The site on this rhodanese domain-containing protein, from an unclassified Candidatus Epulonipiscium, posed a problem of mixed chemistry. Acidic and basic side chains lay interspersed with leucines and an isoleucine, many of them on loops, so an antibody Fv had to cover nonpolar patches without burying charges unpaired. Every complex described here was modeled, and every binding outcome was predicted from those models rather than measured.

Target sequence: MNYNEGELDISLEDMYKLEHTSYILLDIRSSISFNLSNIEGSINIPKDKIDNRINELLKDKLIIVYCTIGIFAKDVTKKLRKHGYEASNLTNGYSGWLVKKFKE

Starting Fv: VH: QVQLVQSGAEVKKPGSSVKVSCKASGGNFRYMRISWVRQAPGQGLEWMGSILIVVRLGNYAQKFQGRVTITADESTSTAYMELSSLRSEDTAVYYCARIRNYAFRHWGQGTLVTVSS VL: DIQMTQSPSSVSASVGDRVTITCRASQGIKKYLNWYQQKPGKAPKLLIYAASNLESGVPSRFSGSGSGTDFTLTISSLQPEDFATYYCQQSYNDRTFGQGTKVEIK

Modelled complex:
């Protein structure tokens, strides 16, 4: 069980500066939403299936959780930490990523 | 390239605490994952825990839960490992190491901690 | 906890010998397995990462194989500088080491 709770959130900028192999990007939106559009390289486990599929996640990587804007992703982040996973919420979620992608 | 330089050897009494430092240079400390690994005399390597600096998130081996605290100071590019309630079996060389691409690629020189009456 | 068991605990070999060290995980770890070399008084040195990838600067006589639970480090032709202790280490869940294998001169 992790003792250091650290920062709950990680910014998109900090995420892009991390080594690719040090994190997994987890989309907790519905599979329909994920299949329509997602952040490249993410995996999808819908929020309601997290408990059944938690063993698919690795404990040696940071799990960066996102949903549409971040409300449900914060709850899932806290749940993952309670189960011994390194987890952070992506600030502003999918929507924040989408806005930045189309400004550049 | 990344270098890790550790604090010097320490002699401690049972029941006390030790805090070993690990100063990083040659990389961006904020985005590093720093681990601590110890080795008792004549024994194998034992992972104690790690910290991901950017989110200050620590992960500790079950054996050391409650006795180990791993922290970092970005202003000095230094990670710390503190081990409390020391016993004679905690006598070991303590290494810090940086994880990159799944593996410990950069190692500090080691810090001998001797716990004796 | 994922336990890592190395075999043998030690091996006595001559220069030029082929040396094989095995590592077994207590549960599946895919290819998340690394190999390190350690000489007395020195920090460990990475040889192989992700089961089979040779680290830069490591001689090609070192190779790794395996996936799941069973992994092998092979030194195809042992050299004088290869007498050391070798450790496997899993990075699937936490980071546990095998107990080590000492390669000694015969």
């Amino acid at each position: 069980m992790n003792y250091n709770e650290g920062e709950l959130d990680i910014s998109l900028e900090d995420m892009y500066k991390l080594e690719h192999t040090s994190y997994i990007l987890l989309d907790i939106r519905s599979s329909i939403s994920f299949n329509l559009s997602n952040i490249e390289g993410s995996i999808n486990i819908p929020k309601d299936k997290i408990d059944n599929r938690i063993n698919e996640l690795l404990k040696d990587k940071l799990i960066i959780v996102y949903c549409t804007i971040g409300i449900f992703a914060k709850d899932v982040t806290k749940k993952l930490r309670k189960h011994g996973y390194e987890a952070s919420n992506l600030t502003n979620g999918y929507s924040g990523w989408l806005v930045k992608k189309f400004k550049e | 390239q990344v270098q890790l330089v550790q604090s010097g050897a320490e002699v401690k009494k049972p029941g006390s605490s030790v805090k070993v430092s690990c100063k990083a240079s040659g990389g961006n400390f904020r985005y590093m994952r720093i681990s601590w690994v110890r080795q008792a005399p004549g024994q194998g390597l034992e992972w104690m825990g790690s910290i991901l600096i950017v989110v200050r998130l620590g992960n500790y081996a079950q054996k050391f839960q409650g006795r180990v605290t791993i922290t970092a100071d970005e202003s000095t590019s230094t990670a710390y490992m503190e081990l409390s309630s020391l016993r004679s079996e905690d006598t070991a060389v303590y290494y810090c190491a940086r994880i990159r691409n799944y593996a410990f690629r950069h190692w500090g020189q080691g810090t001998l901690v001797t716990v004796s009456s | 906890d994922i336990q890592m068991t190395q075999s043998p605990s030690s091996v006595s070999a001559s220069v030029g010998d082929r040396v094989t060290i095995t590592c077994r995980a207590s549960q599946g770890i895919k290819k998340y397995l690394n190999w390190y070399q350690q000489k007395p008084g020195k920090a460990p040195k990475l040889l192989i990462y992700a089961a089979s990838n040779l680290e830069s600067g490591v001689p090609s006589r070192f190779s790794g194989s395996g996936s799941g639970t069973d992994f092998t480090l092979t030194i195809s032709s042992l050299q004088p500088e290869d007498f050391a202790t070798y450790y496997c280490q899993q990075s699937y869940n936490d980071r546990t080491f095998g107990q080590g294998t000492k390669v000694e001169i015969k």

Residues are numbered sequentially along each chain, not by an antibody numbering scheme. In the starting model, heavy-chain R30 and Y31 engaged target D14, heavy-chain R33 paired with target E86, and CDR-H2 lay against target I10 and L62. CDR-H3 reached target E19, T21 and K61, while the light chain met target L58, K59 and D60. Each variant was built on the best design so far, the incumbent, and compared with it.

## Variant 1

Heavy-chain V55Y and R100S sharply reduced predicted binding. In CDR-H2, V55 had packed against target I10 and made a backbone hydrogen bond to target E7, whereas R100 in CDR-H3 had only grazed target E19. The variant had no reliable pose, so its contacts could not be read. Tyrosine may have been too bulky for the valine's place, but the two substitutions could not be separated. The starting design remained the incumbent.

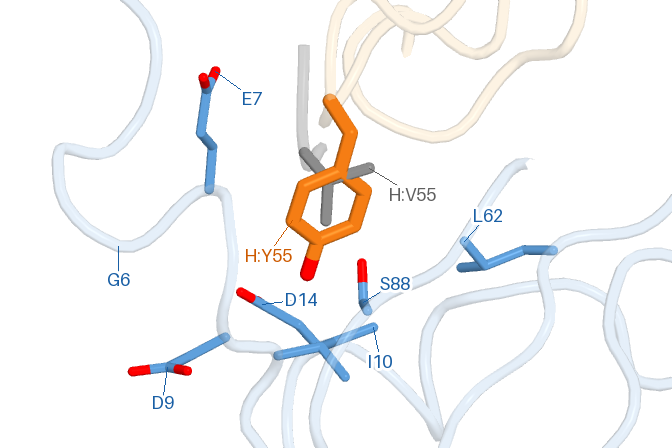
Heavy-chain V55Y near target E7, I10 and L62, with the old side chain gray, the new one orange and target residues blue. The close-ups each come from a single predicted structure, whose polar contacts are dashed; only those that persist from model to model count as bonds in the text.

## Variant 2

Heavy-chain R33F with N101F was predicted to be very harmful and was not kept. R33 in CDR-H1 had formed a salt bridge with target E86, and the backbone of N101 in CDR-H3 had hydrogen-bonded to target E19. No dependable complex emerged. Phenylalanine cannot pair with a carboxylate, so two nonpolar rings plausibly suited these acidic surroundings poorly.

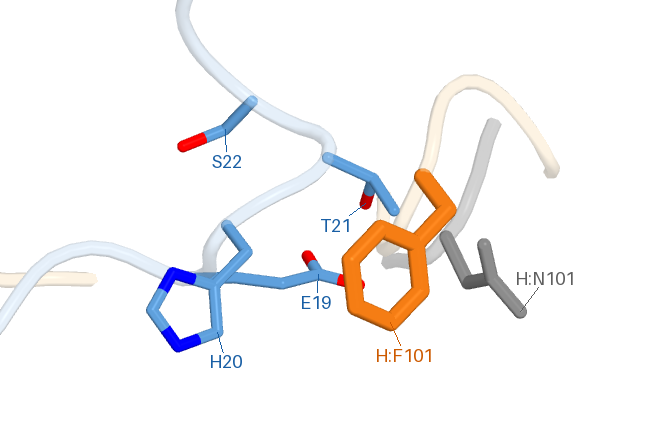
Heavy-chain N101F, laid onto the earlier design's pose, beside target E19, H20, T21 and S22.

## Variant 3

With heavy-chain Y31F and Y102L, predicted binding was reduced. In CDR-H1, F31 preserved the tyrosine's packing on target D14, K17 and L18 but lacked the hydroxyl to bond with D14. In CDR-H3, Y102 had rested on target T21 and K61 and hydrogen-bonded to K61; leucine offered only nonpolar contact with target D60 and K61. New links from heavy-chain N101 to target T21 and from light-chain R95 to target D60 evidently did not compensate. Either lost hydroxyl could have mattered, and the pair was dropped.

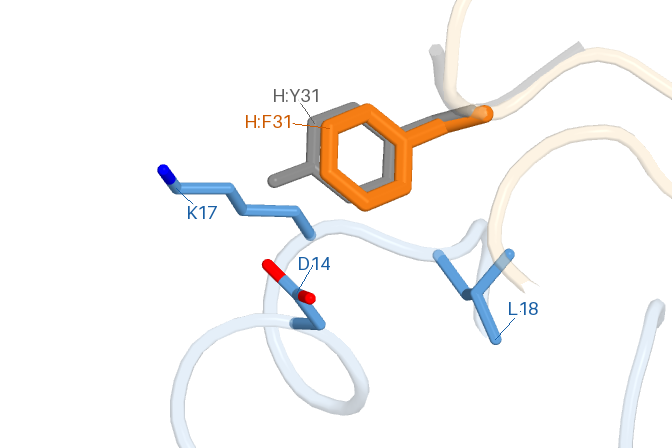
Heavy-chain Y31F with target D14, K17 and L18.

## Variant 4

Light-chain N93G and D94Y, both in CDR-L3, improved predicted binding. N93 had packed against target K59, while D94 had made no lasting contact. Glycine largely gave up that packing, and Y94 took it over, adding a hydrogen bond to the backbone of target G84. Heavy-chain N59 also gained a hydrogen bond to target E86. Tyrosine can lie along a lysine's methylene chain while keeping a polar tip free, and glycine may have helped the loop accommodate it. Both were carried forward in the new incumbent.

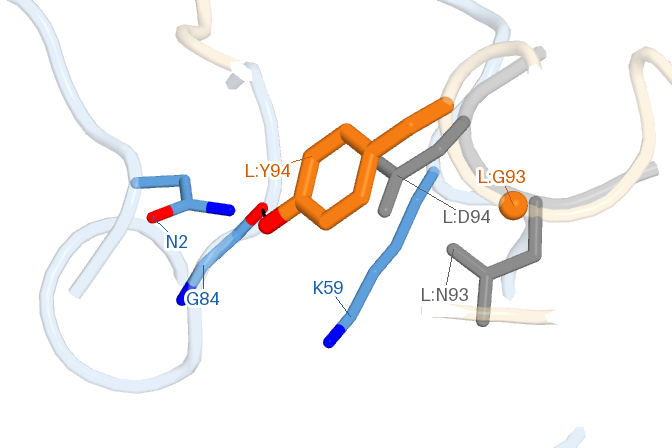
Light-chain D94Y and N93G with target N2, K59 and G84.

## Variant 5

A large reduction in predicted binding followed heavy-chain Y31K and I51L, and neither was retained. Y31 had covered target D14, K17 and L18, whereas I51 in CDR-H2 had scarcely reached target N4. The modeled placement was too uncertain to interpret. Lysine might have paired with target D14, but it removed a broad ring and put positive charge near target K17. A disturbance of CDR-H2 by the leucine was also possible.

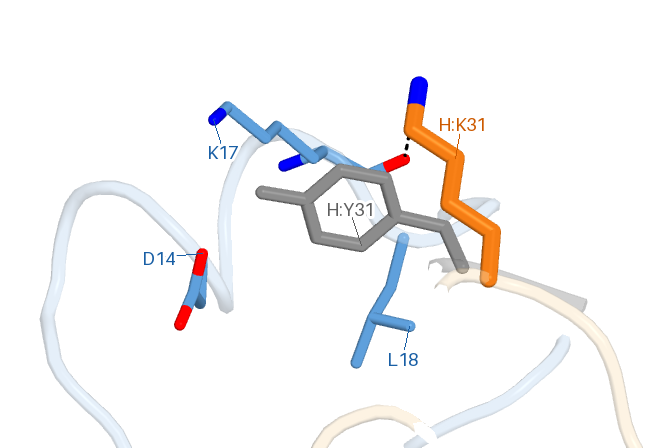
Heavy-chain Y31K with target D14, K17 and L18.

## Variant 6

Heavy-chain G58A and R100Y left predicted binding essentially unchanged. In CDR-H2, A58 kept the glycine's backbone hydrogen bond to target N4 and added packing there. Y100 lay against target E19, which arginine had only brushed. Heavy-chain R33 gained a bond to the backbone of target S22, but heavy-chain Y102 lost its hold on target K61. Gains and losses may have canceled, and the incumbent stood.

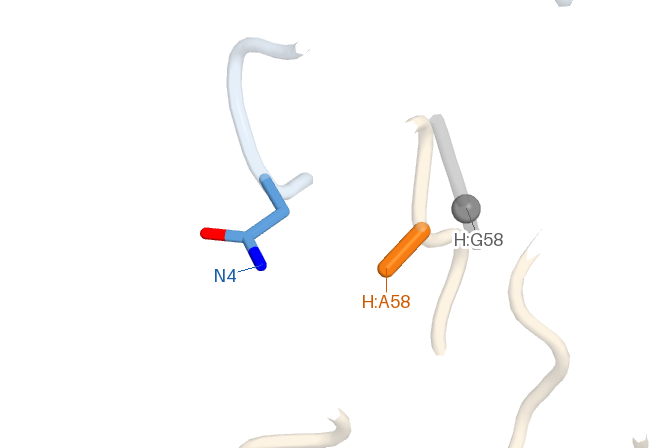
Heavy-chain G58A beside target N4.

## Variant 7

The heavy-chain pair Y102D and R105K was predicted to be helpful. Aspartate exchanged the tyrosine's packing and hydrogen bond for a salt bridge with target K61. Heavy-chain R33 now packed on target D60 and formed a salt bridge with it, and framework W47 of the heavy chain also closed against D60, although heavy-chain N59 lost its packing on target E86.

Neither residue at CDR-H3 position 105 held a steady target contact, so Y102D was the likelier cause, though it was not tested alone. Two neighboring target charges, D60 and K61, now had complementary partners on the heavy chain. This variant became the incumbent.

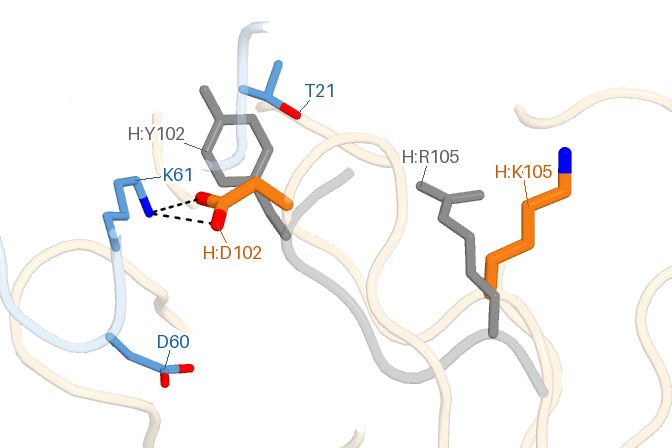
Heavy-chain Y102D and R105K with target T21, D60 and K61.

## Variant 8

Heavy-chain R100Y together with light-chain K30R was predicted to be harmless but brought no gain. Y100 again packed on target E19, and the backbone of heavy-chain D102 gained a hydrogen bond to target T21. Light-chain position 30, in CDR-L1, stayed out of regular contact with either side chain. The added contacts apparently counted for little here, and neither substitution was adopted.

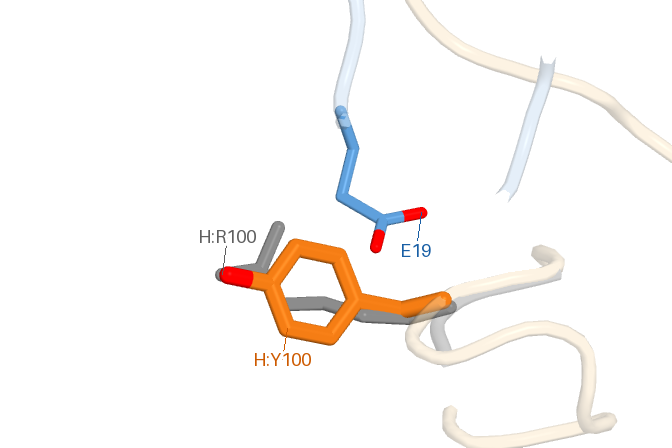
Heavy-chain R100Y beside target E19.

## Variant 9

Predicted binding was greatly reduced by heavy-chain R33N and light-chain Y92F, which were discarded. R33 had bridged target D60 and E86; the short, neutral asparagine held neither. Heavy-chain W47, S50 and N59 lost packing or hydrogen bonds to target D60 as well. In CDR-L3, F92 only skimmed target L58, where tyrosine had packed. Together with variant 2, this suggested that the arginine's reach and charge anchored the interface, although both tests included a second substitution.

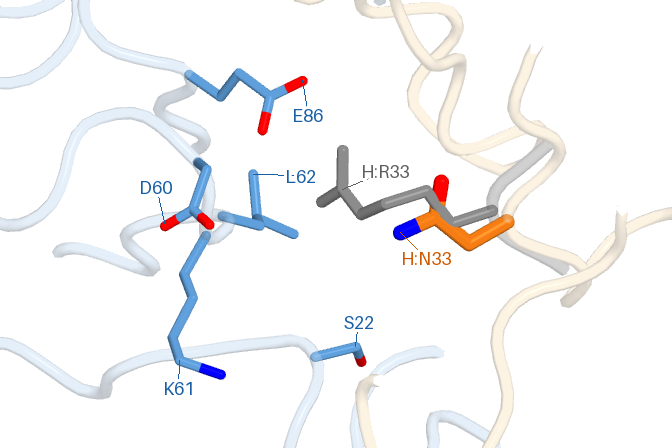
Heavy-chain R33N with target S22, D60, K61, L62 and E86.

## Variant 10

Heavy-chain V55I and R100L, combined with light-chain Y92L, were predicted to be harmful. In the incumbent, V55 had packed on target I10 and L62. Isoleucine kept I10 but traded L62 for packing and a backbone hydrogen bond with target E7. L100 packed on target E19, and L92 still met target L58. CDR-H2 gained other contacts, but heavy-chain R33 and W47 let go of target D60. The larger residue at 55 may have shifted the Fv away from that aspartate. None of the three was kept.

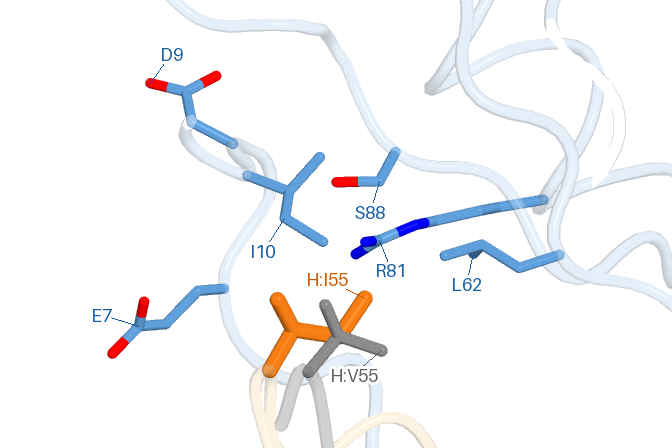
Heavy-chain V55I with target E7, I10 and L62.

## Variant 11

Introducing heavy-chain R100K and D102G reduced predicted binding. Lysine, like arginine, hardly reached target E19. Glycine removed the salt bridge to target K61, and heavy-chain R33 and W47 again lost target D60, while heavy-chain L57 picked up target A87. Glycine seemed the likelier cause, perhaps by loosening CDR-H3 as well as removing a polar group. The incumbent was retained.

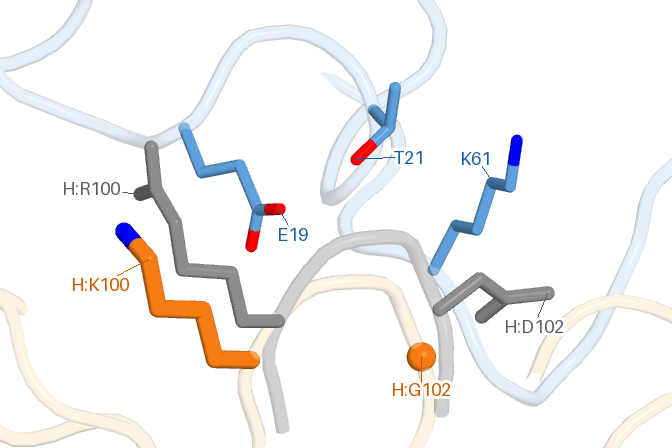
Heavy-chain D102G and R100K with target E19, T21 and K61.

## Variant 12

Two CDR-H2 substitutions, heavy-chain L57D and N59K, were predicted to be harmful and were set aside. L57 had packed against target Y3, R81 and E86; aspartate kept only a marginal contact with E86, a like charge. N59 had hydrogen-bonded to target D60 and E86, whereas the new lysine merely packed on E86 without forming a salt bridge. Heavy-chain W47 and V55 and light-chain Y32 also lost contacts. Charged replacements apparently could not reproduce the fit of the neutral residues.

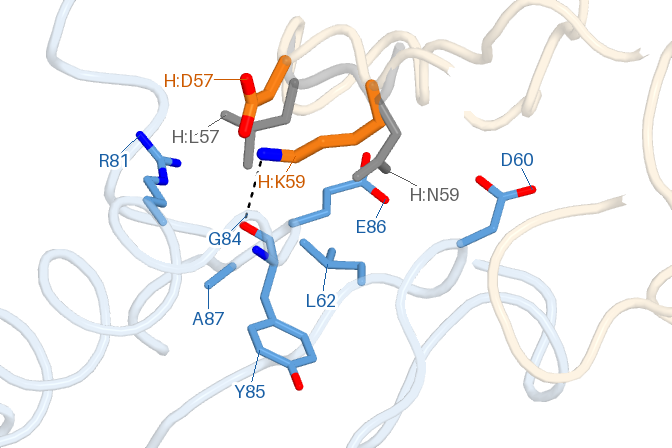
Heavy-chain L57D and N59K with target D60, R81 and E86.

## Variant 13

Predicted binding was about the same with heavy-chain V55T and D102N, so the incumbent stayed. Threonine, close to valine in shape, kept target L62 but released target I10. N102 only grazed target T21 and K61. Light-chain Y32 and S91 lost their contacts with target K61, but light-chain R95 was also no longer close to that like charge, which may have offset the losses. The salt bridge at 102 therefore appeared dispensable in this setting.

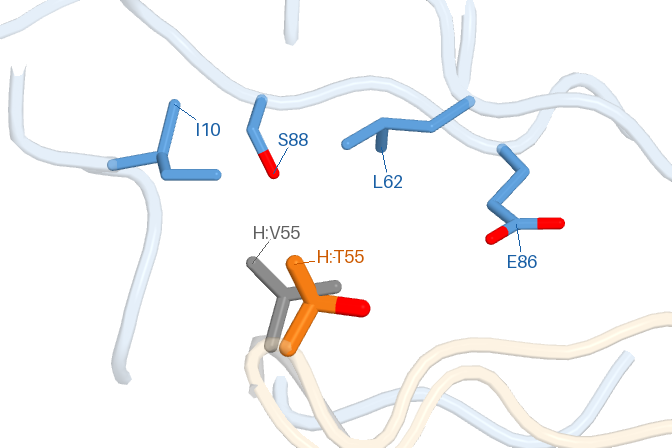
Heavy-chain V55T with target I10, L62, E86 and S88.

## Variant 14

Heavy-chain Y31F with R100K made no appreciable difference to predicted binding and was not adopted. F31 lost the hydrogen bond to target D14 but still packed on target D14, K17 and L18, and K100 remained at the fringe of target E19. The ring at 31 thus seemed more important than its hydroxyl. By inference, Y102L better explained the reduction in variant 3, and D102G that in variant 11.

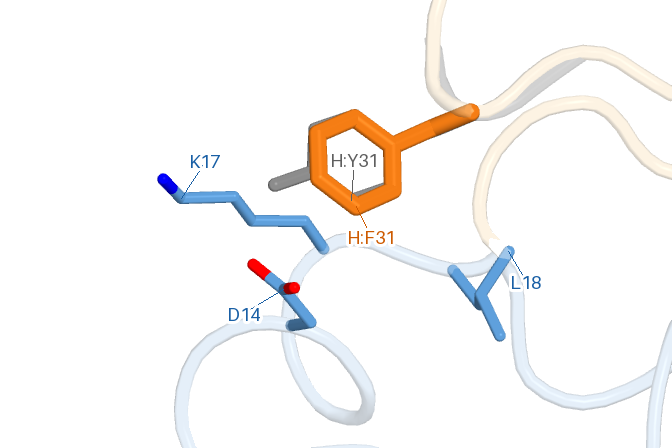
Heavy-chain Y31F against target D14, K17 and L18.

## Variant 15

Light-chain Y32W and R95K reduced predicted binding, leaving the incumbent in place. Y32 in CDR-L1 had packed on target L58 and K61, but the larger tryptophan found no steady contact. In CDR-L3, K95 preserved the salt bridge to target D60 without the arginine's packing. Heavy-chain R33 and N59 also lost contacts with target D60. Conserving aromaticity and charge was apparently insufficient where shape mattered too.

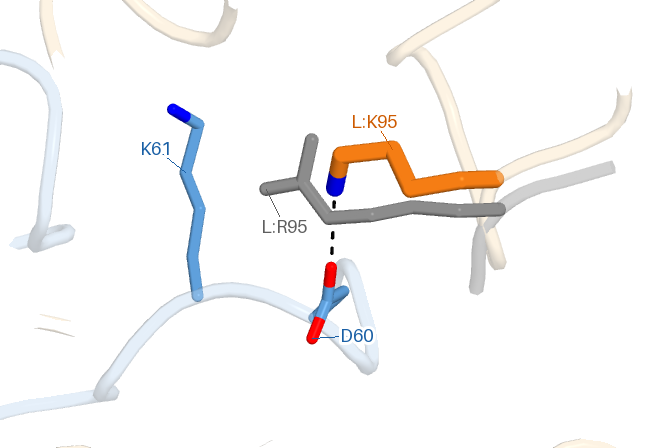
Light-chain R95K with target D60 and K61.

## Variant 16

The combination of heavy-chain G58N and R100V with light-chain R95Y was predicted to be strongly harmful. Position 58 stayed peripheral, brushing target N4 instead of N2 and Y3, and V100 packed on target E19. Y95, however, lost both the arginine's packing and its salt bridge to target D60, and heavy-chain R33 and W47 disengaged from the same aspartate. Stripping D60 of its positive partners was the most plausible explanation. The variant was rejected.

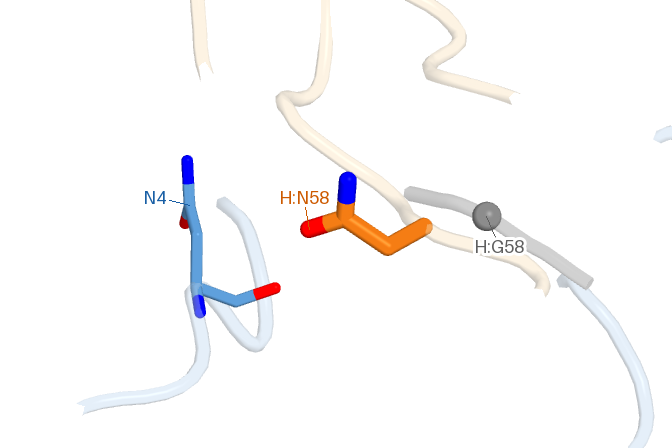
Heavy-chain G58N beside target N4.

## Variant 17

With heavy-chain V55T, G58A and R100Y, predicted binding was improved, and all three entered the new incumbent. T55 kept target L62 and released target I10. A58, like glycine, only brushed target N2 and Y3, while Y100 packed on target E19. The backbone of heavy-chain D102 gained a hydrogen bond to target T21, and light-chain R95 gained one to the backbone of target D60; heavy-chain N101 lost its backbone bond to target E19. Each substitution had appeared earlier in a neutral variant, and the contacts did not clearly explain why they helped together.

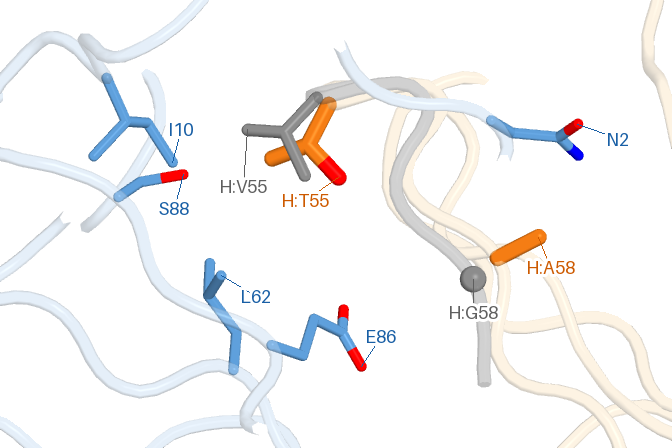
Heavy-chain V55T and G58A with target N2, I10 and L62.

## What the target favored

Variant 17 was the best design overall, with a confidently modeled interface and predicted binding greatly improved over the start. It carried heavy-chain V55T, G58A, R100Y, Y102D and R105K, and light-chain N93G and D94Y.

Final Fv: VH: QVQLVQSGAEVKKPGSSVKVSCKASGGNFRYMRISWVRQAPGQGLEWMGSILIVTRLANYAQKFQGRVTITADESTSTAYMELSSLRSEDTAVYYCARIYNDAFKHWGQGTLVTVSS VL: DIQMTQSPSSVSASVGDRVTITCRASQGIKKYLNWYQQKPGKAPKLLIYAASNLESGVPSRFSGSGSGTDFTLTISSLQPEDFATYYCQQSYGYRTFGQGTKVEIK

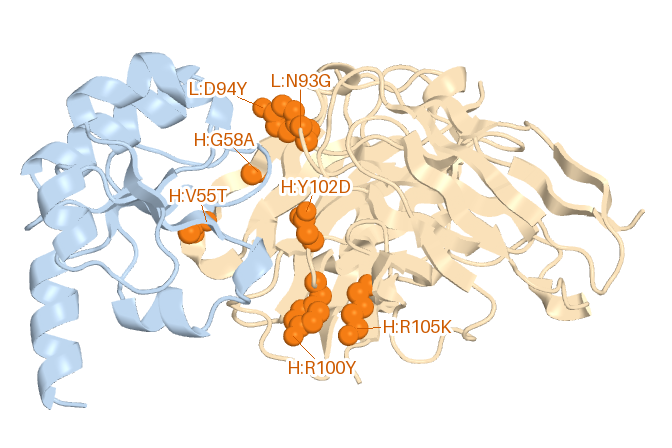
The whole final complex, with the target pale blue, the binder pale orange and side chains that differ from the start as orange spheres.

The predictions favored an interface centered on target D60 and E86. Arginine at heavy-chain 33 bridged both, arginine at light-chain 95 gave D60 a second partner, and heavy-chain W47, S50 and N59 supplied packing and hydrogen bonds. Beside this cluster, target K61 was best served by a small polar residue at heavy-chain 102, either aspartate or asparagine.

Around that center, the models favored an aromatic ring at heavy-chain 31 over target D14, K17 and L18, leucine at heavy-chain 57, and a compact valine or threonine at heavy-chain 55 against target L62. Tyrosines at light-chain 32, 92 and 94 covered target L58, K59 and K61. Heavy-chain 100 tolerated arginine, lysine or tyrosine.

Although substitutions were always tested in combination, the predictions argued against replacing either central arginine, enlarging heavy-chain 55 or light-chain 32, placing charges at heavy-chain 31, 57 or 59, and using leucine or glycine at heavy-chain 102. Extra peripheral contacts did not rescue predicted binding when the cluster around target D60 came apart.